Fitting a nanobody to an HTH-like domain

How do you grip a small helical surface where greasy side chains sit among charges of both signs? Covering hydrocarbon is favorable, but taking water away from a polar group costs energy unless a partner replaces it. That was the problem posed by our target, an HTH-like domain-containing protein from Enterobacterales. All the structures and binding effects here were computed rather than measured.

The target sequence: MKQSDVFTAIKFAVDNAKKGERTVTIQLEIIRHYKHLIGVDGKEFAEQVGLKPSLRTLFTDSMKLAGRLHAVNFNVEKI

The starting nanobody: EVQLVESGGGLVQPGGSLRLSCAASGFTFSDYAMAWYRQAPGKGRELVAGITTSGSTTYADSVKGRFTISRDNAKNTLYLQMNSLRPEDTAVYYCAAIRVADGGTSPYTEYWGQGTLVTVSS

Here is the predicted structure of the unmutated complex.
């Protein structure tokens, strides 16, 4: 899966979030796609997904969480 | 019984056009986001285009400007207009019904169609 395909999938998932679920959906998608997002900075993520630039800290913090969850084989299939 | 039935696939020359349809039954079509996925031989399924319950659209970079997704909730039908087709568009195309995020999970594909083959070749 190309990185651009990952950004497209995340954008679509976030656009499908119900009212009040957008931020948590962004975080869940970062956790789901962690391995494909390594090396991506928050500005690039926001641009590619169509999010506000102010979400850089959300991306950075979510990547830290995702890394820790991945290290313990957290099951991302059910989130 | 839920059914998603794709049609409109076939053999087409590069630069040609096809229009895919997906007839849906057995669920409330307007409550679901819908998408087209495709799978080339030896590859995983990839999102081609998606459309939300409110009509907002998302396209893979490889198809932007060439493909148009649309839905007709009155006919319970999803469409994909494919223009300027290229050999790399050759794949089985699947209709997908996506359950919208609610209470702790991301949106996920709940129902898949059987697929329709598109072959783009000279």
């Amino acid at each position: 899966m190309k990185q651009s395909d990952v950004f497209t999938a995340i954008k679509f998932a976030v656009d499908n979030a119900k009212k009040g679920e957008r931020t948590v959906t962004i975080q869940l998608e970062i956790i789901r796609h962690y391995k494909h997002l390594i090396g991506v900075d928050g500005k690039e993520f926001a641009e590619q997904v169509g999010l506000k630039p102010s979400l850089r800290t959300l991306f950075t913090d979510s990547m830290k969480l995702a890394g820790r969850l991945h290290a313990v084989n957290f099951n991302v299939e059910k989130i | 019984e839920v059914q998603l039935v794709e049609s409109g696939g076939g053999l087409v020359q590069p630069g040609g056009s096809l229009r895919l349809s997906c007839a849906a039954s057995g669920f409330t079509f307007s409550d679901y986001a819908m998408a087209w996925y495709r799978q080339a031989p030896g590859k995983g399924r990839e999102l081609v285009a998606g459309i939300t319950t409110s009509g907002s659209t998302t396209y893979a970079d490889s198809v932007k400007g060439r493909f148009t997704i649309s839905r007709d909730n009155a006919k319970n039908t999803l469409y994909l207009q494919m223009n300027s087709l290229r050999p790399e568009d050759t794949a089985v195309y699947y209709c997908a019904a996506i359950r919208v995020a609610d209470g702790g999970t991301s949106p996920y594909t709940e129902y898949w169609g059987q697929g329709t083959l598109v072959t783009v070749s000279s």

Numbering runs sequentially along each chain, not by an antibody scheme. At the start, the binder's Ala35, Leu47, Thr58 and Ile98 surrounded target Phe12, while its CDR3 loop reached target Lys18, Glu29 and Ile79. Each variant was built on and compared with the best design so far, which I'll call the reference.

S106N, in CDR3, left predicted binding essentially unchanged. The serine had hydrogen-bonded to target Glu29 and, backbone to backbone, to Ile79. Asparagine kept the first bond and traded the second for one to the backbone of target Thr25, also resting against Thr25 and Leu28. Binder Leu47 lost contact with target Thr8. Gains and losses apparently balanced, and serine stayed.

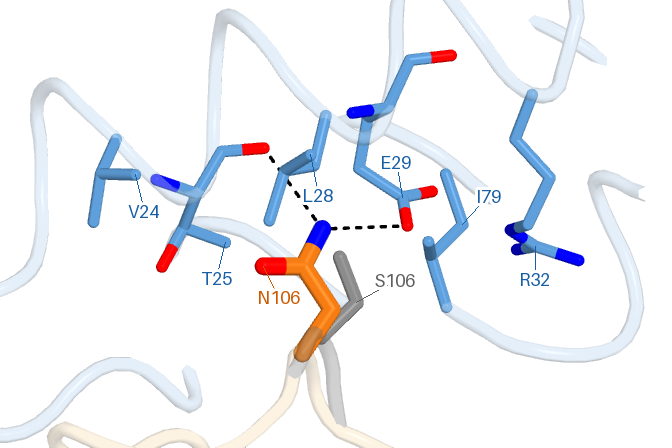
S106N near target Thr25, Leu28, Glu29 and Ile79, with the old side chain gray, the new one orange and target residues blue. The close-ups each come from a single predicted structure, whose polar contacts are dashed; some don't hold up in repeat predictions, and the text doesn't count them.

A101F, also in CDR3, reduced predicted binding. The alanine had only grazed target Asn16, Ala17, Lys18 and Thr25. With phenylalanine, the binder could not be placed reliably, so crowding by the ring was only a guess.

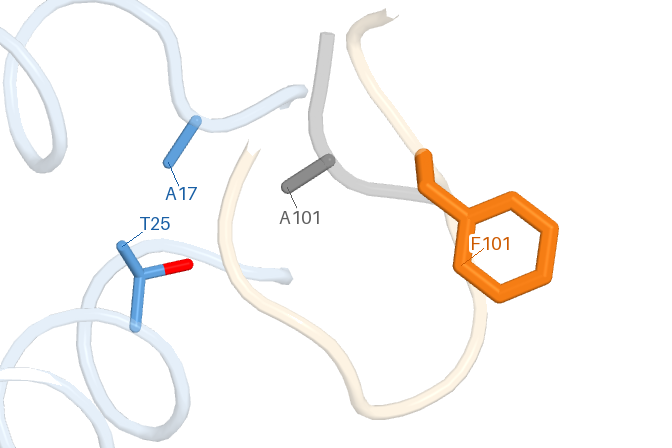
A101F beside target Ala17 and Thr25.

Pairing T105S with S106I reduced predicted binding sharply. Binder Thr105 had leaned on target Ile79, next to the hydrogen bonds made by Ser106. Isoleucine's side chain cannot bond to target Glu29, a plausible cost, but no dependable structure emerged and the two swaps could not be separated.

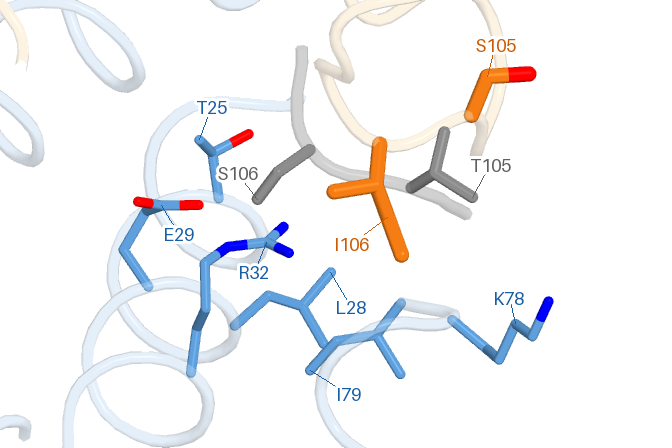
T105S and S106I near target Leu28, Glu29, Lys78 and Ile79.

With A33G, in CDR1, predicted binding improved. Alanine had brushed target Phe12 and Asn16, whereas glycine brushed only Asn16, and binder Leu47 lost its contact with target Thr8. Removing a methyl group may have let the binder settle differently, though these contacts did not explain the gain. This variant became the reference.

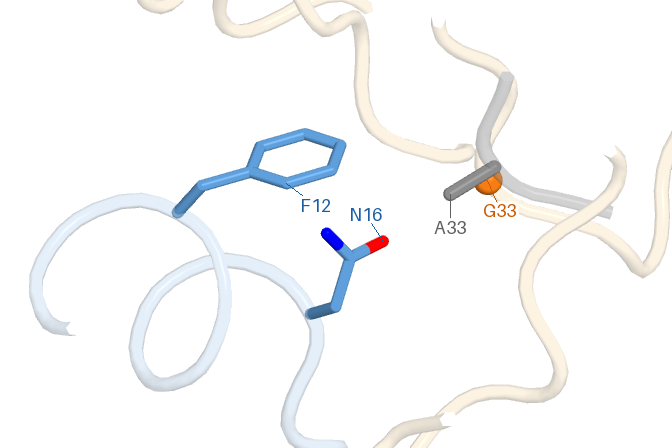
A33G beside target Phe12 and Asn16.

A101G together with S106G reduced predicted binding. In the new reference, binder Ala101 made backbone hydrogen bonds with target Asn16 and Lys18 and lay against Ala17. The glycines kept only faint contacts, losing the hydrogen bonds at both positions. Binder Asp102 also lost its packing and salt bridge with target Lys18, and binder Thr105 slipped off Ile79. Two glycines may have left the loop too flexible.

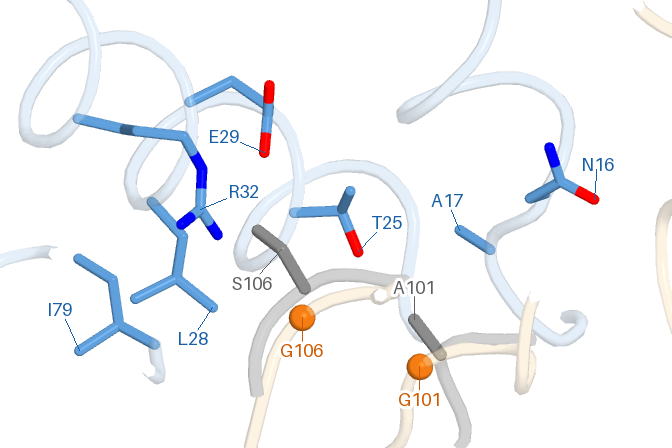
A101G and S106G with target Asn16, Ala17, Glu29 and Ile79.

After T58A, in CDR2, predicted binding was about the same. Alanine still met target Phe12, suggesting that threonine's hydroxyl was dispensable. Binder Thr52 also reached that ring, and binder Ser56 and Asp61 gained hydrogen bonds to target Asp15 and Ser4, respectively. These additions brought no clear benefit, and the reference kept threonine.

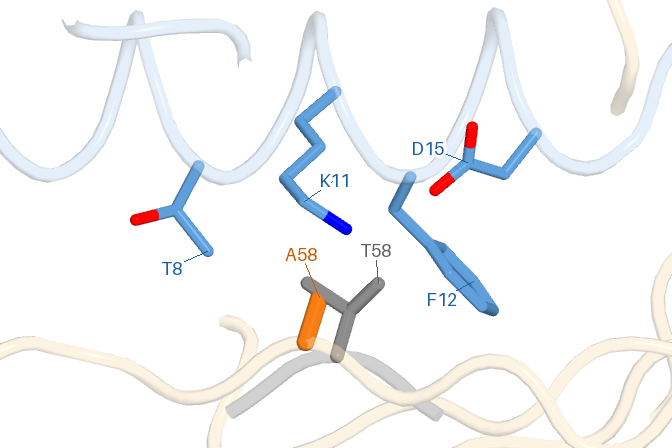
T58A among target Thr8, Lys11, Phe12 and Asp15.

M34Y, in CDR1, reduced predicted binding. Methionine and tyrosine both made only marginal contact with target Phe12, so the interface offered no explanation. This position usually points into a nanobody's core, where a bulky ring might disturb the loop's support.

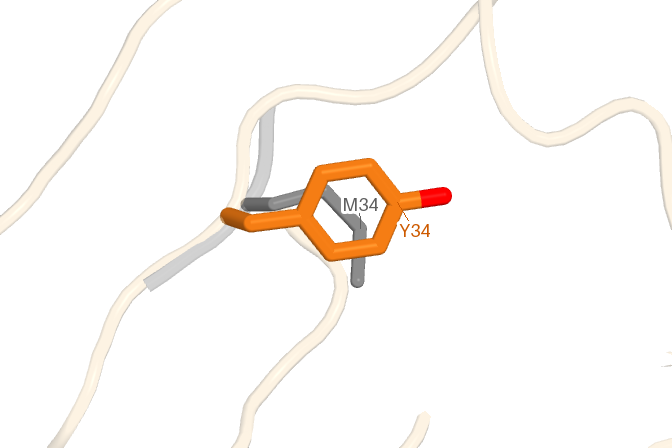
M34Y, with no target residue close enough to be drawn.

T58K greatly reduced predicted binding. Threonine had sat against target Phe12, and the lysine variant gave no trustworthy arrangement of the complex. A long, positive side chain was probably a poor match for a spot beside that ring and target Lys11.

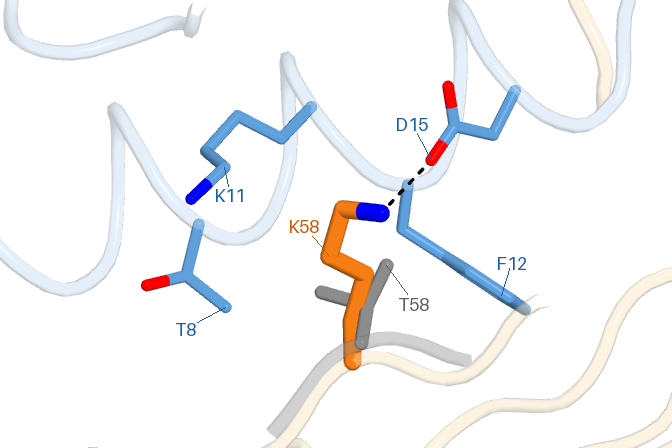
T58K with target Thr8, Lys11, Phe12 and Asp15.

Back in CDR3, A101V reduced predicted binding. Alanine's backbone bonds to target Asn16 and Lys18 and its packing against Ala17 gave way to glancing contacts with Lys18 and Glu21. Binder Thr52 gained target Asn16, but binder Pro107 lost Ala13. The branched side chain seemed to shift the loop without supplying useful packing.

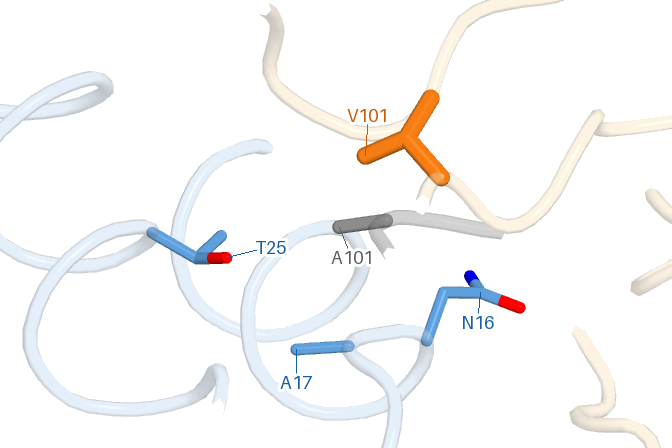
A101V near target Asn16, Ala17 and Thr25.

A101F, now on the reference carrying Gly33, reduced predicted binding as well. Phenylalanine lost the same alanine contacts and merely skimmed target Lys18. Binder Pro107 again left target Ala13, and new contacts from binder Leu47 to Thr8 and Thr52 to Asn16 evidently did not compensate. The ring appeared to find no pocket.

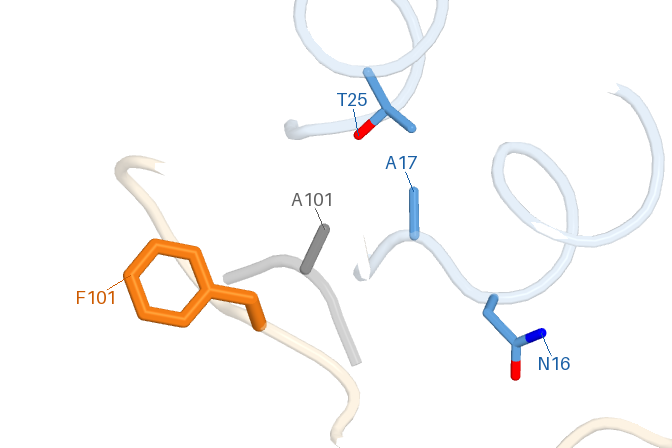
A101F near target Asn16, Ala17 and Thr25.

Combining A101F with D102V reduced predicted binding by a large margin. Beyond the losses at position 101, valine gave up aspartate's salt bridge to target Lys18 and hardly reached Glu21. Binder Ser106 lost its backbone bond to target Ile79, and Pro107 its contact with Ala13. Since A101F alone had cost less, the aspartate probably mattered, at least in this setting.

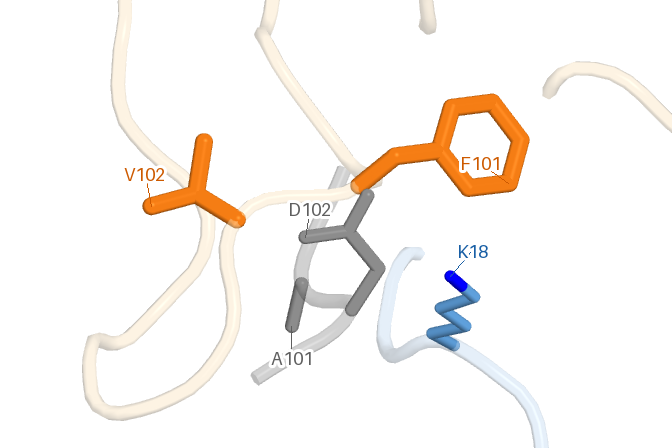
A101F and D102V near target Lys18, with the old binder laid onto the new pose.

T58V improved predicted binding. Valine has nearly threonine's shape, with a methyl replacing the hydroxyl, and it kept target Phe12 while adding Thr8 and Lys11. Binder Thr52 reached Phe12 and binder Asp61 bonded to target Ser4, although the salt bridge from Asp102 was lost. Those two gains had also accompanied T58A, so valine's broader nonpolar packing was the likelier cause. Val58 joined Gly33 in the reference.

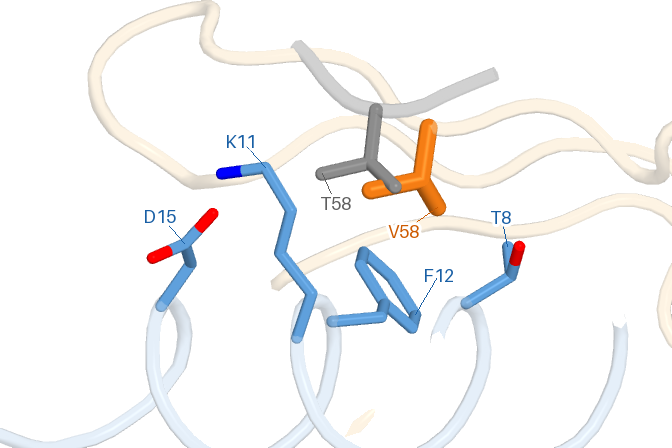
T58V among target Thr8, Lys11, Phe12 and Asp15.

With D102P and T105A, predicted binding was strongly reduced. Alanine preserved threonine's contact with target Ile79, but proline only brushed Lys18, where aspartate had packed, and Glu21. Next door, binder Ala101 lost both backbone bonds and its contact with target Ala17, while binder Ser56 gained a bond to Asp15. Proline may have bent the loop away, though neither swap was tested alone.

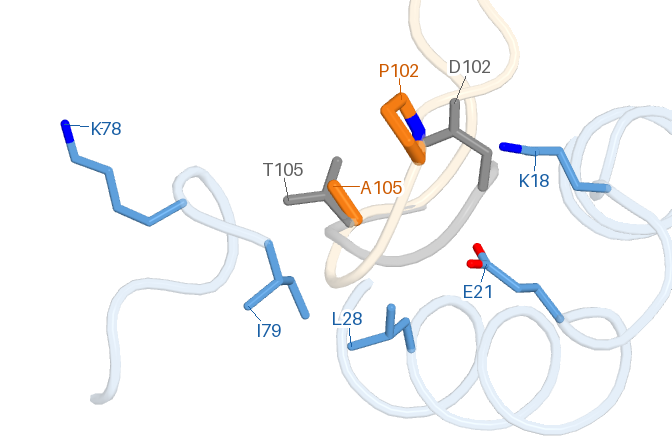
D102P and T105A with target Lys18, Glu21 and Ile79.

A101P with T105R improved predicted binding. Proline surrendered alanine's backbone bonds and just grazed target Lys18, while arginine extended threonine's packing from target Ile79 to Lys78. Binder Asp102 regained its salt bridge, and binder Thr52 and Val100 picked up target Asn16 and Ala17. In exchange, binder Gly103 lost a backbone bond to target Glu21, and Pro107 lost Ala13. Proline may have stiffened a useful loop shape, or arginine's long hydrocarbon stem may have added enough packing. Neither could be credited separately, and both entered the reference.

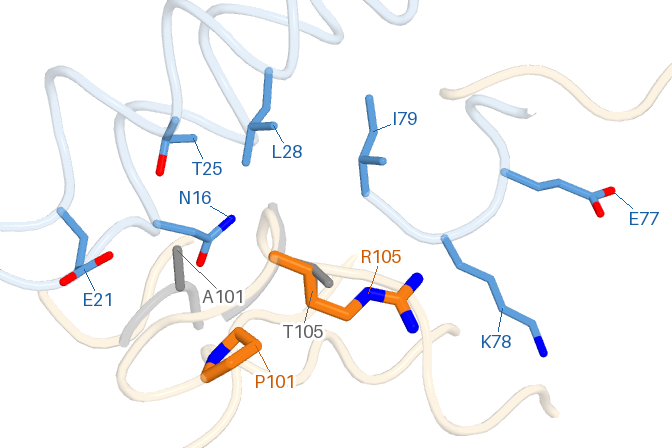
A101P and T105R with target Asn16, Glu21, Lys78 and Ile79.

P107M reduced predicted binding severely. This CDR3 proline had rested on target Asn16, whereas methionine met Lys78 instead. Binder Gly103 recovered its bond to target Glu21, but binder Leu47 came off Phe12. So distant a loss suggested that the compact proline had helped seat the whole binder.

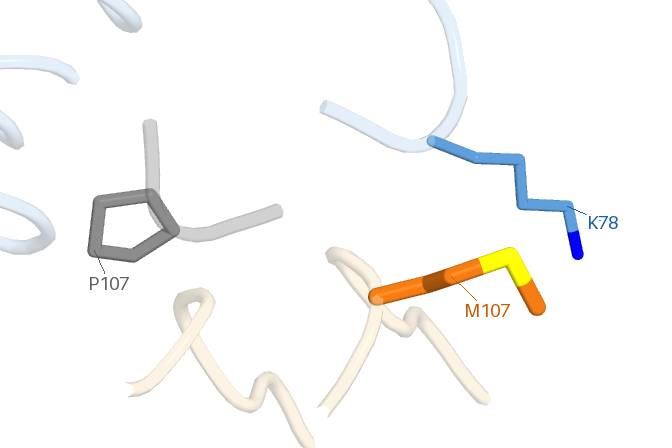
P107M near target Lys78, with the old binder laid onto the new pose.

For T52H with P107Y, predicted binding was greatly reduced. Binder Thr52, in CDR2, had touched target Phe12, Asp15 and Asn16, sharing Asn16 with Pro107. Two aromatic rings may have overfilled this region, but the modelled complex was too uncertain to tell.

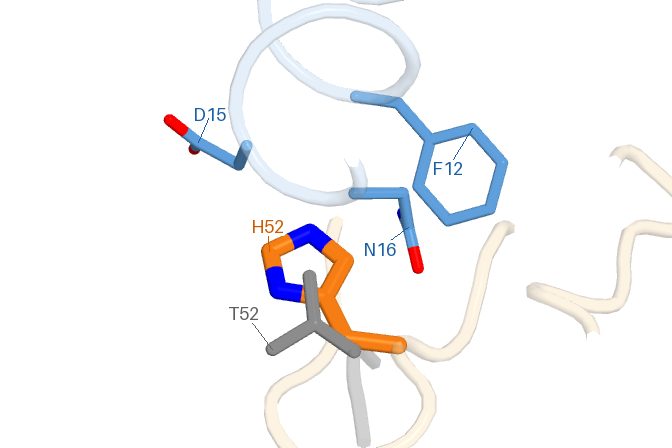
T52H beside target Phe12, Asp15 and Asn16.

G33A with R105G reduced predicted binding steeply. The restored alanine lightly touched target Phe12 as well as Asn16, while glycine replaced arginine's packing with faint contacts to Leu28 and Ile79. Binder Thr52 and Val100 lost target Phe12 and Ala17, though Pro107 regained Ala13. The result fitted the earlier preference for Gly33 and a role for Arg105, without separating them.

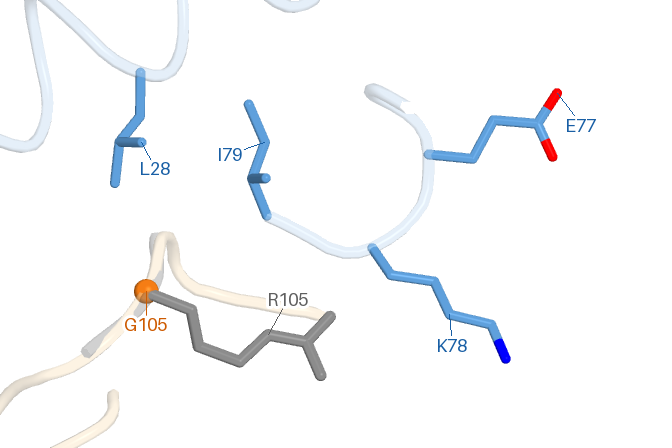
R105G near target Leu28, Glu77, Lys78 and Ile79.

The best design overall therefore carried A33G, T58V, A101P and T105R. Its predicted binding was greatly improved over the start, and its interface was modelled with confidence.

Its sequence: EVQLVESGGGLVQPGGSLRLSCAASGFTFSDYGMAWYRQAPGKGRELVAGITTSGSTVYADSVKGRFTISRDNAKNTLYLQMNSLRPEDTAVYYCAAIRVPDGGRSPYTEYWGQGTLVTVSS

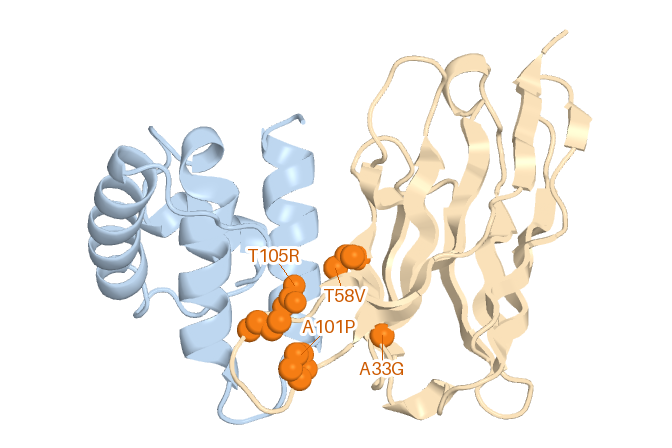
The whole final complex, with the target pale blue, the binder pale orange and side chains that differ from the start as orange spheres.

So what did this target want? The predictions favored a largely nonpolar collar around target Phe12, formed by binder Ala35, Leu47, Thr52, Val58 and Ile98. At binder position 58, valine did best, alanine matched threonine and lysine fared badly. Nearby, glycine was preferred to alanine at 33, and methionine to tyrosine at 34.

In CDR3, the predictions favored Asp102 facing target Lys18, a small hydrogen-bond donor at 106 for target Glu29, and Pro107 against target Asn16. Pro101 and Arg105 were favored as a pair, with the arginine lying along target Lys78 and Ile79. The swaps to avoid were valine or phenylalanine at 101, methionine at 107, and combinations that stripped the loop's polar side chains, loosened it with glycines or placed aromatic rings at both 52 and 107.